# Side-chain replacements in a minibinder against a MaoC-like domain-containing protein

The target was a MaoC-like domain-containing protein from Aphidomorpha.

Target sequence: MLTRLSRRFQSTRALTVGDRVVISKRVDKSDINEFARLSGDTNPIHSGDRPLVHGIYLAGLVSGVIGTKLPGNGTIVVSKTLRFTNACYAGDLVKIEVEIQTIRKLVRCGFWCRVGDKVVMEGTADVINKRLTKNQTPDNTV

Starting binder sequence: EEEIYIVTNRKEAAERMSEELKARGRKPPEEDEDGRWRIRADDREEFDEILRLFMELAEEEDQ

Here is the predicted structure of the unmutated complex.
Amino acid sequence: MLTRLSRRFQSTRALTVGDRVVISKRVDKSDINEFARLSGDTNPIHSGDRPLVHGIYLAGLVSGVIGTKLPGNGTIVVSKTLRFTNACYAGDLVKIEVEIQTIRKLVRCGFWCRVGDKVVMEGTADVINKRLTKNQTPDNTV
Amino acid sequence: EEEIYIVTNRKEAAERMSEELKARGRKPPEEDEDGRWRIRADDREEFDEILRLFMELAEEEDQ
């Protein structure tokens, strides 16, 4: 039998329902221009003096938080729902919040992007992370 | 205006974070009226360090 290293350092026990991270990012014109080039979404509403931020760019910011912060590295998004609730413009300071809502076979994360008190995007993601969801005592299949 | 923080209901981890942050001359976690702790960072680099430390302490709490 292979030696079973304890998975204590990466167990799902490190996640608790209600845990959140909040990270602010100011979205500059250069961010928007870069995303427009990368995605091909050059709709004129995303250019000019005060461009509209791509809704899907905000979703990308959330993906960055999910994938590198909470739950963090190794997280794979299985599904996501999104609503774009208010406009977000270049220069806005976007507060990105991710919350652990349930921990079952999949982990459900809630997320919001806010500018001031106004929600500009919200939704949920169902995710997996083998490092954080392996919480069983030793098994024989390693 | 920029806000970068973690919120947790893990009391022991938050208390241990308080000792670590104090030793580094940083703000301790703040308890809110719902009994949860907010752990603030001044920038992204500090946040990554704080998050890593918090996750380590949270795992130790579970042991």

All structures described here, and every gain, loss or lack of change, were computed rather than measured.

## p.Ala58Lys and p.Asp62Ala

The first mutant altered the binder's second helix, where Ala58 had only grazed target Ala14, and Asp62 had grazed target Arg13 and Ala14. The pair was predicted to boost binding, and the mutant became the current lead.

Lys58 formed a hydrogen bond with target Thr16 and a salt bridge with target Asp19, while Ala62 made no lasting contact. Binder Phe54 settled against that aspartate, and binder Thr8 and Arg10 lost their hydrogen bonds to the target. Because the replacements came together, the gain could not be assigned to the lysine.

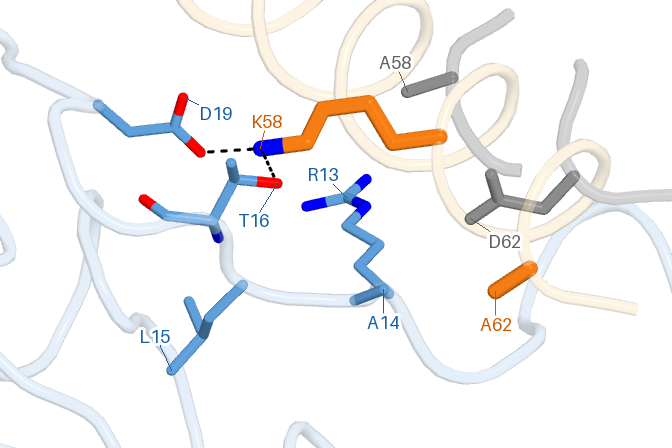
Replacements p.Ala58Lys and p.Asp62Ala near target Arg13, Ala14, Thr16 and Asp19, with old side chains gray, new ones orange and target residues blue. The close-ups each come from a single predicted structure, whose polar contacts are dashed; a bond that most other predictions lack is treated as absent in the text.

## p.Glu3Asp and p.Glu56Lys

Glu3, in the binder's first strand, paired its backbone with target Ser24 and formed a salt bridge with target Lys95; binder Glu56, in the second helix, had no steady partner. Predicted affinity was essentially unchanged, and the current lead was kept.

Asp3 preserved both interactions and Lys56 remained unengaged, although binder Arg36 lost a salt bridge to target Glu99. A shorter acid apparently sufficed at position 3.

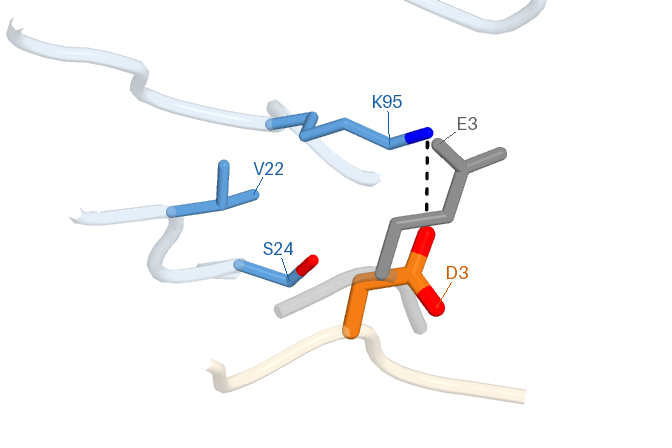
Replacement p.Glu3Asp beside target Val22, Ser24 and Lys95.

## p.Val7Gln and p.Asp48Leu

In the binder's first strand, Val7 lay against target Arg20 and shared a backbone hydrogen bond with it; in its second helix, Asp48 formed a salt bridge with target Lys69. This mutant came out far behind in the prediction and was dropped.

It could not be placed reliably on the target. Losing a strand-favoring valine, a charge pair or both may have been responsible.

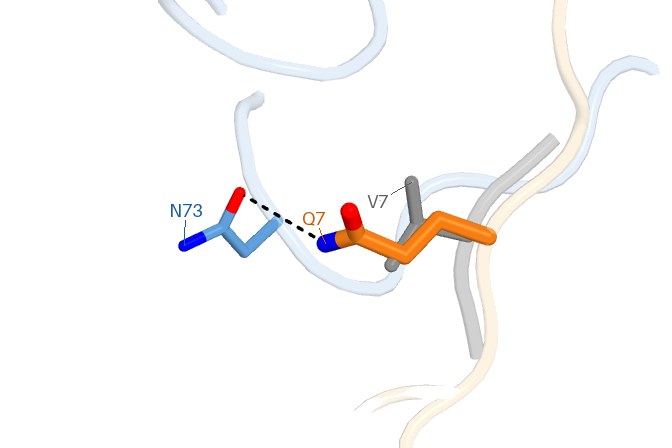
Replacement p.Val7Gln near target Asn73, with the previous binder overlaid on the new pose.

## p.Arg52Ala and p.Lys58Ala

Both positions lay in the binder's second helix, where Arg52 had no consistent contact and Lys58 bonded to target Thr16 and Asp19. The mutant was expected to bind about as well as the current lead, which stayed in place.

Ala52 remained unengaged and Ala58 rested on target Ala14. Binder Thr8 and Arg10 regained hydrogen bonds to target Asp19 and Thr16, respectively, and Arg10 added a salt bridge to that aspartate, while the bridge from binder Arg36 to target Glu99 disappeared. Other polar groups seemed able to stand in for the lysine, hinting that the earlier gain owed something to p.Asp62Ala.

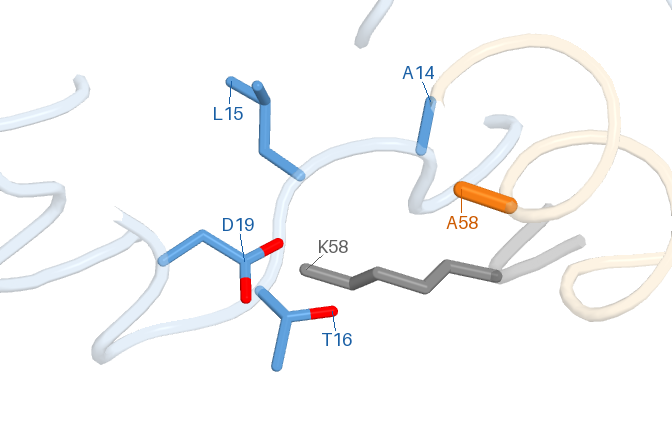
Replacement p.Lys58Ala beside target Ala14, Leu15, Thr16 and Asp19.

## p.Ile4Phe

Ile4, in the binder's first strand, made only glancing contact with target Val22 and Ser24. With phenylalanine there, predicted affinity rose sharply, and this mutant became the current lead.

Phe4 packed against target Ile23 and Ser24. Binder Thr8 recovered its hydrogen bond to target Asp19, binder Arg44 came near the similarly charged target Lys69, and binder Arg36 lost its bridge to target Glu99. The gain belonged to this single replacement, probably because the broad ring covered nonpolar surface that isoleucine could not reach.

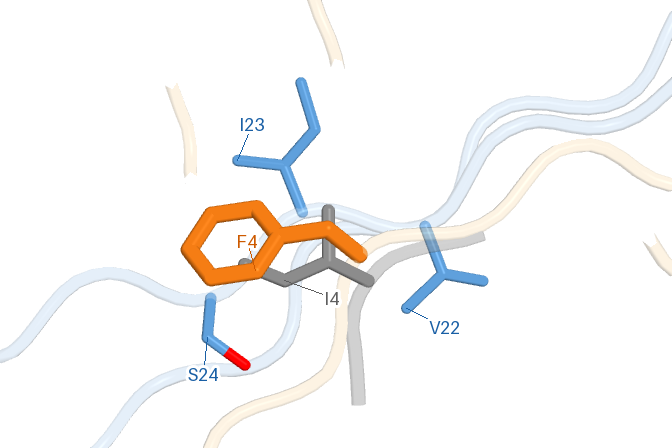
Replacement p.Ile4Phe beside target Val22, Ile23 and Ser24, with the previous binder overlaid on the new pose.

## p.Phe4Ile and p.Arg44Met

Binder Phe4 covered target Ile23 and Ser24, and Arg44, from the binder's second helix, leaned on the same isoleucine near target Lys69. Together the replacements were predicted to diminish binding, and neither was kept.

Met44 still touched target Ile23, but Ile4 scarcely reached the target. Binder Met55 gained contact with target Ala14, and binder Thr8 lost its hydrogen bond. Removal of the ring was the likeliest cause, and relieving the charge repulsion evidently did not make up for it.

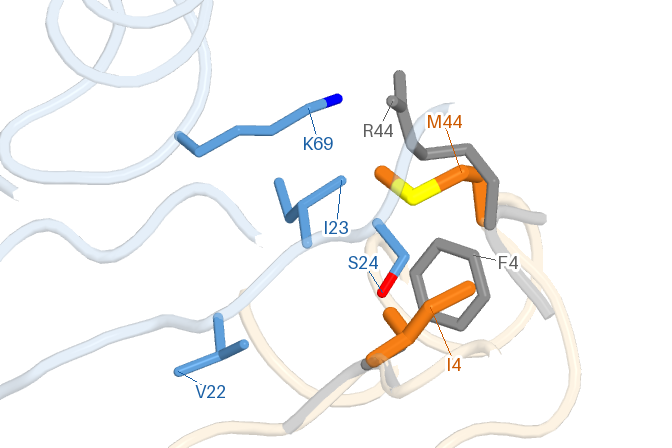
Replacements p.Phe4Ile and p.Arg44Met among target Val22, Ile23, Ser24 and Lys69.

## p.Asn9Ile and p.Glu61Tyr

Asn9, in a binder loop, hydrogen-bonded to the backbone of target Val17, while Glu61, late in the binder's second helix, brushed target Thr12. The mutant was expected to be a weaker binder and was set aside.

Ile9 only skimmed target Val17 and Asp19, and Tyr61 found no stable partner. An isoleucine side chain cannot form hydrogen bonds, which plausibly explained the decline, though position 61 could have contributed.

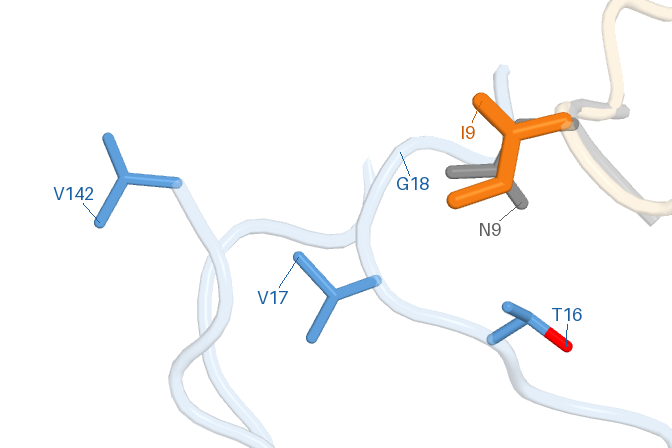
Replacement p.Asn9Ile near target Thr16, Val17, Gly18 and Val142.

## p.Glu3Gly

Binder Glu3 held target Ser24 through its backbone, while its side chain lay along target Lys95 in a salt bridge. Predicted affinity fell steeply with glycine, so glutamate was retained.

The backbone hydrogen bonds survived, but contact with target Lys95 vanished. Since aspartate had been tolerated, the negative charge probably mattered; glycine's flexibility may also have loosened the strand.

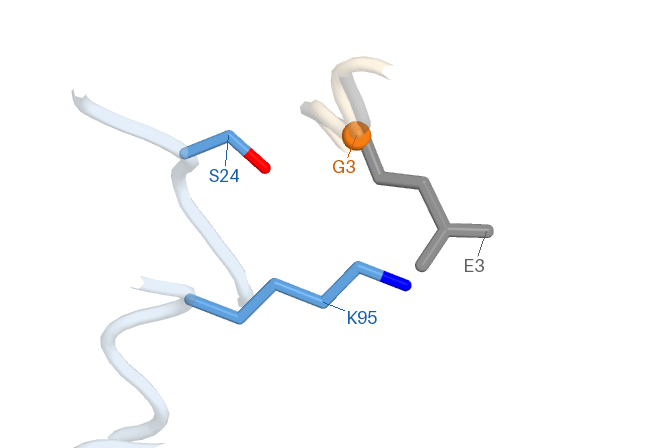
Replacement p.Glu3Gly beside target Ser24 and Lys95.

## p.Phe4Ile and p.Arg44Trp

Binder Phe4 and Arg44 both touched target Ile23, with the former also on target Ser24 and the latter near target Lys69. In the prediction, this combination finished far behind the current lead and was discarded.

No dependable binding arrangement emerged. Loss of the phenylalanine presumably hurt again, and the larger drop than with Met44 suggested that bulky tryptophan fitted position 44 less well.

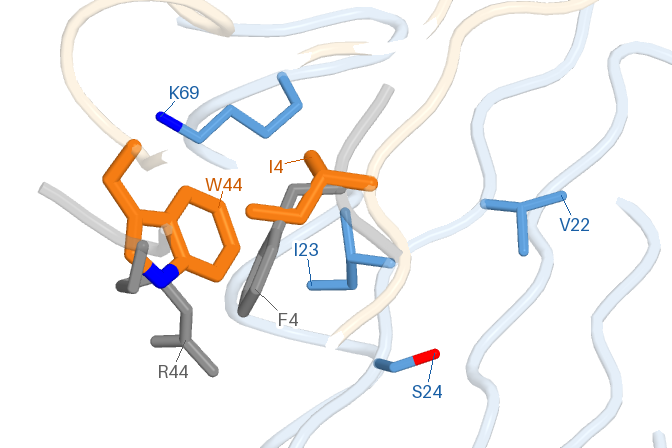
Replacements p.Phe4Ile and p.Arg44Trp with target Val22, Ile23, Ser24 and Lys69.

## p.Tyr5Met and p.Arg36Glu

Binder Tyr5 met target Val22 through both backbone pairing and packing, and Arg36, in the binder's third strand, sat close to the likewise positive target Arg20. The predicted effect was neutral, and neither replacement was carried forward.

Met5 kept the tyrosine's contacts, Glu36 formed a salt bridge with target Arg20, and binder Met55 reached target Leu70. The contacts did not explain why turning repulsion into attraction brought no benefit.

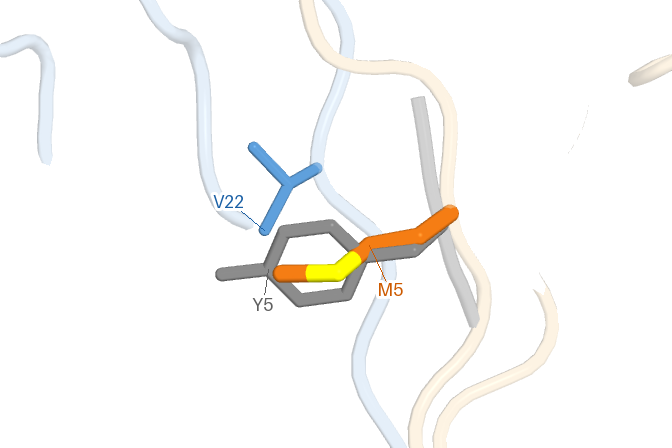
Replacement p.Tyr5Met beside target Val22.

## p.Lys58Leu

Binder Lys58 rested on target Ala14 and bonded to target Thr16 and Asp19. Leucine left predicted affinity about level, and the current lead stood.

Leu58 kept only the contact with target Ala14, and binder Phe54 parted from target Asp19. The lysine's polar bonds thus appeared dispensable, perhaps because they barely repaid the cost of displacing water.

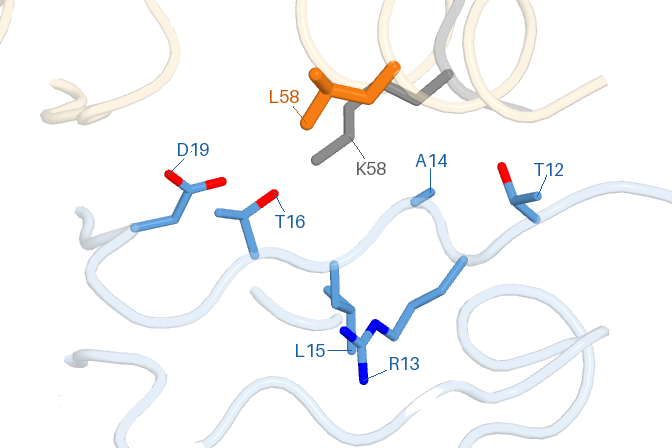
Replacement p.Lys58Leu near target Arg13, Ala14, Thr16 and Asp19.

## p.Val7Asp and p.Leu51His

Binder Val7 paired with and lay against target Arg20, while Leu51, in the binder's second helix, pressed on target Lys69. The mutant came out ahead in the prediction and became the current lead.

Both new residues preserved those contacts and added a polar one: Asp7 a salt bridge with target Arg20, and His51 a hydrogen bond to the backbone of target Lys69. Binder Arg10 also bonded to the backbone of target Arg13, and binder Arg36 to target Glu99, while binder Phe54 left target Asp19. An acid plausibly suited a target arginine already flanked by binder Arg36 and Arg38, but the two contributions were not separated.

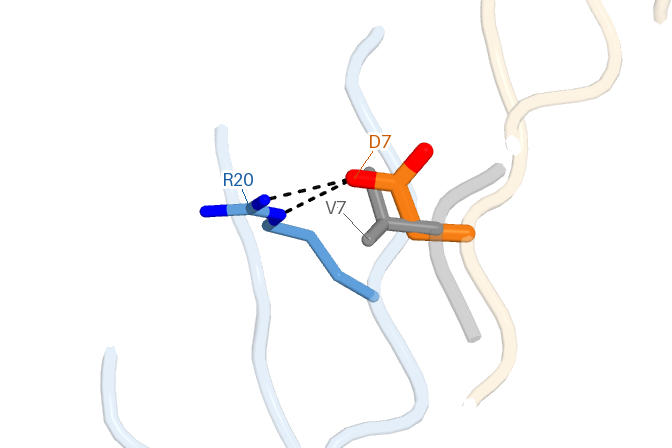
Replacement p.Val7Asp beside target Arg20.

## p.Glu1Asp and p.Lys58Ser

Glu1, at the binder's amino terminus, lightly touched target Ser24, Leu93 and Lys95; binder Lys58 engaged target Ala14, Thr16 and Asp19. No appreciable change in binding was predicted, and the mutant was not adopted.

Asp1 remained peripheral, and Ser58 merely grazed target Arg13 and Ala14. Once again, the lysine's bonds seemed to add little.

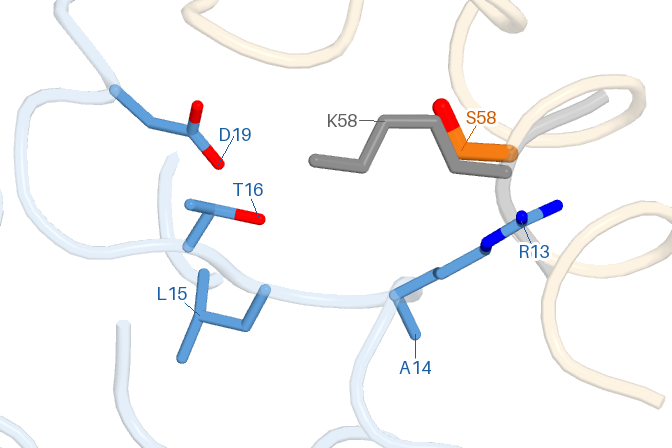
Replacement p.Lys58Ser near target Arg13, Ala14, Thr16 and Asp19.

## p.Asp7Tyr and p.His51Trp

Binder Asp7 formed the salt bridge with target Arg20, and binder His51 lay on target Lys69 and bonded to its backbone. Replacing both was predicted to diminish binding greatly, so the current lead remained.

Tyr7 kept the backbone pairing and packing but lost the charge pair. Trp51 retained the histidine's contacts and spread onto target Val21 and Leu70, yet binder Phe4, Thr8 and Arg10 lost contacts with target Ser24, Asp19 and Arg13, respectively. The missing charge, crowding by larger rings or both may have outweighed the added packing.

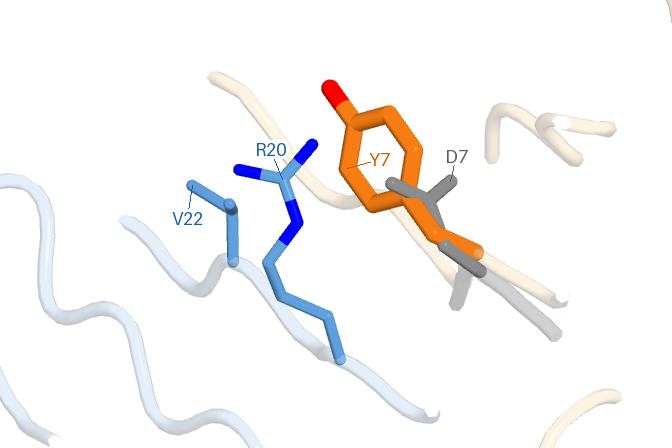
Replacement p.Asp7Tyr beside target Arg20 and Val22.

## p.Tyr5Thr and p.Ile6Lys

Midway along the binder's first strand, Tyr5 paired with and covered target Val22, whereas Ile6 hardly touched target Arg20 and Val21. The mutant was expected to be a much weaker binder and was rejected.

Its position on the target was too uncertain for contacts to be read. Lysine may have put a charge where the fold needed a nonpolar residue, or threonine may have covered target Val22 less well than tyrosine or methionine.

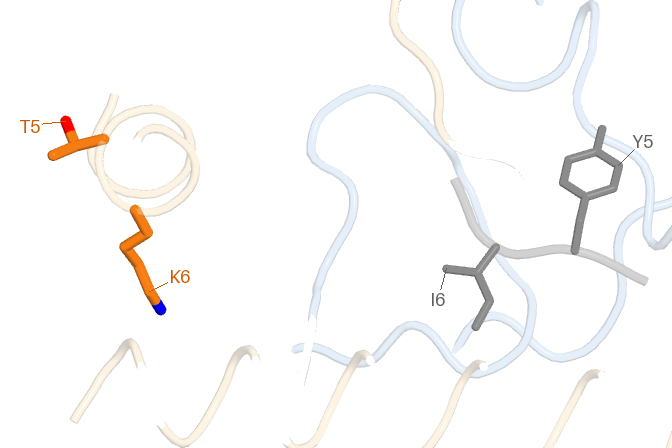
Replacements p.Tyr5Thr and p.Ile6Lys, with the previous binder overlaid on the new pose and no target residue drawn.

## p.Phe4His and p.Met55Phe

Binder Phe4 lay on target Ile23 and Ser24, and Met55, in the binder's second helix, on target Leu132. Predicted affinity fell, and the replacements were not retained.

The binder shifted on the target. His4 only brushed target Val22, Ile23 and Ser24, and Phe55 met target Leu70 instead. Binder Arg10 lost its bond to target Arg13, and binder Glu59 its contact with target Leu132. A smaller, more polar ring probably served position 4 poorly, although Phe55 could also have driven the shift.

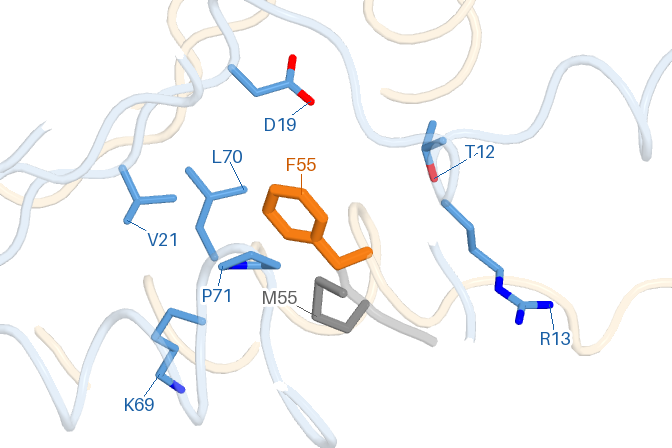
Replacement p.Met55Phe near target Val21, Lys69, Leu70 and Pro71.

## The final design and what the target favored

The best design overall was the mutant that introduced p.Val7Asp and p.Leu51His, which also carried p.Ile4Phe, p.Ala58Lys and p.Asp62Ala. It came out far ahead of the starting binder in the prediction, with a confidently modelled interface.

Final binder sequence: EEEFYIDTNRKEAAERMSEELKARGRKPPEEDEDGRWRIRADDREEFDEIHRLFMELKEEEAQ

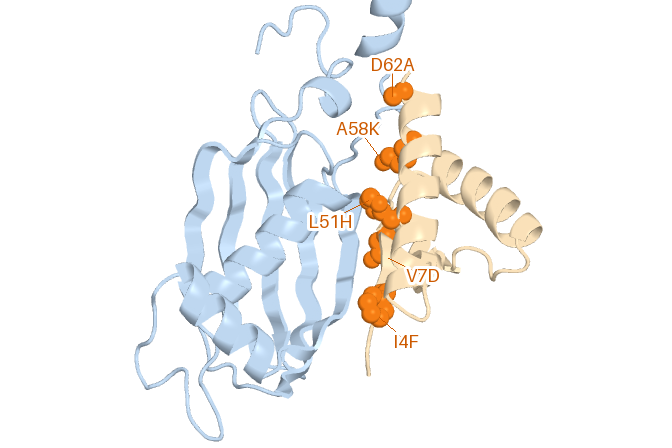
The whole final complex, with the target pale blue, the binder pale orange and side chains that differ from the start as orange spheres.

The predictions favored a binder whose first strand paired its backbone with target Arg20, Val22 and Ser24. Along that strand, the clearest preferences were an acid at position 3, facing target Lys95, and phenylalanine at position 4, over target Ile23. Paired replacements gave less direct support to tyrosine or methionine at binder position 5, aspartate at 7 opposite target Arg20, and asparagine at 9 for the backbone of target Val17.

In the favored design, the second helix surrounded target Lys69 with binder Phe47, which was never varied, the acidic Asp48 and the hydrogen-bonding His51. Further along, binder Met55 met target Leu132, and the small binder Ala62 fitted against target Arg13 and Ala14. Binder position 58 accepted lysine, alanine, leucine or serine.

The predictions disfavored glycine at binder position 3 and isoleucine at 4. They also argued against histidine at 4, threonine at 5, lysine at 6, glutamine or tyrosine at 7, isoleucine at 9, leucine at 48 and large aromatic rings at 44, 51, 55 or 61, although each of these was seen only alongside another replacement.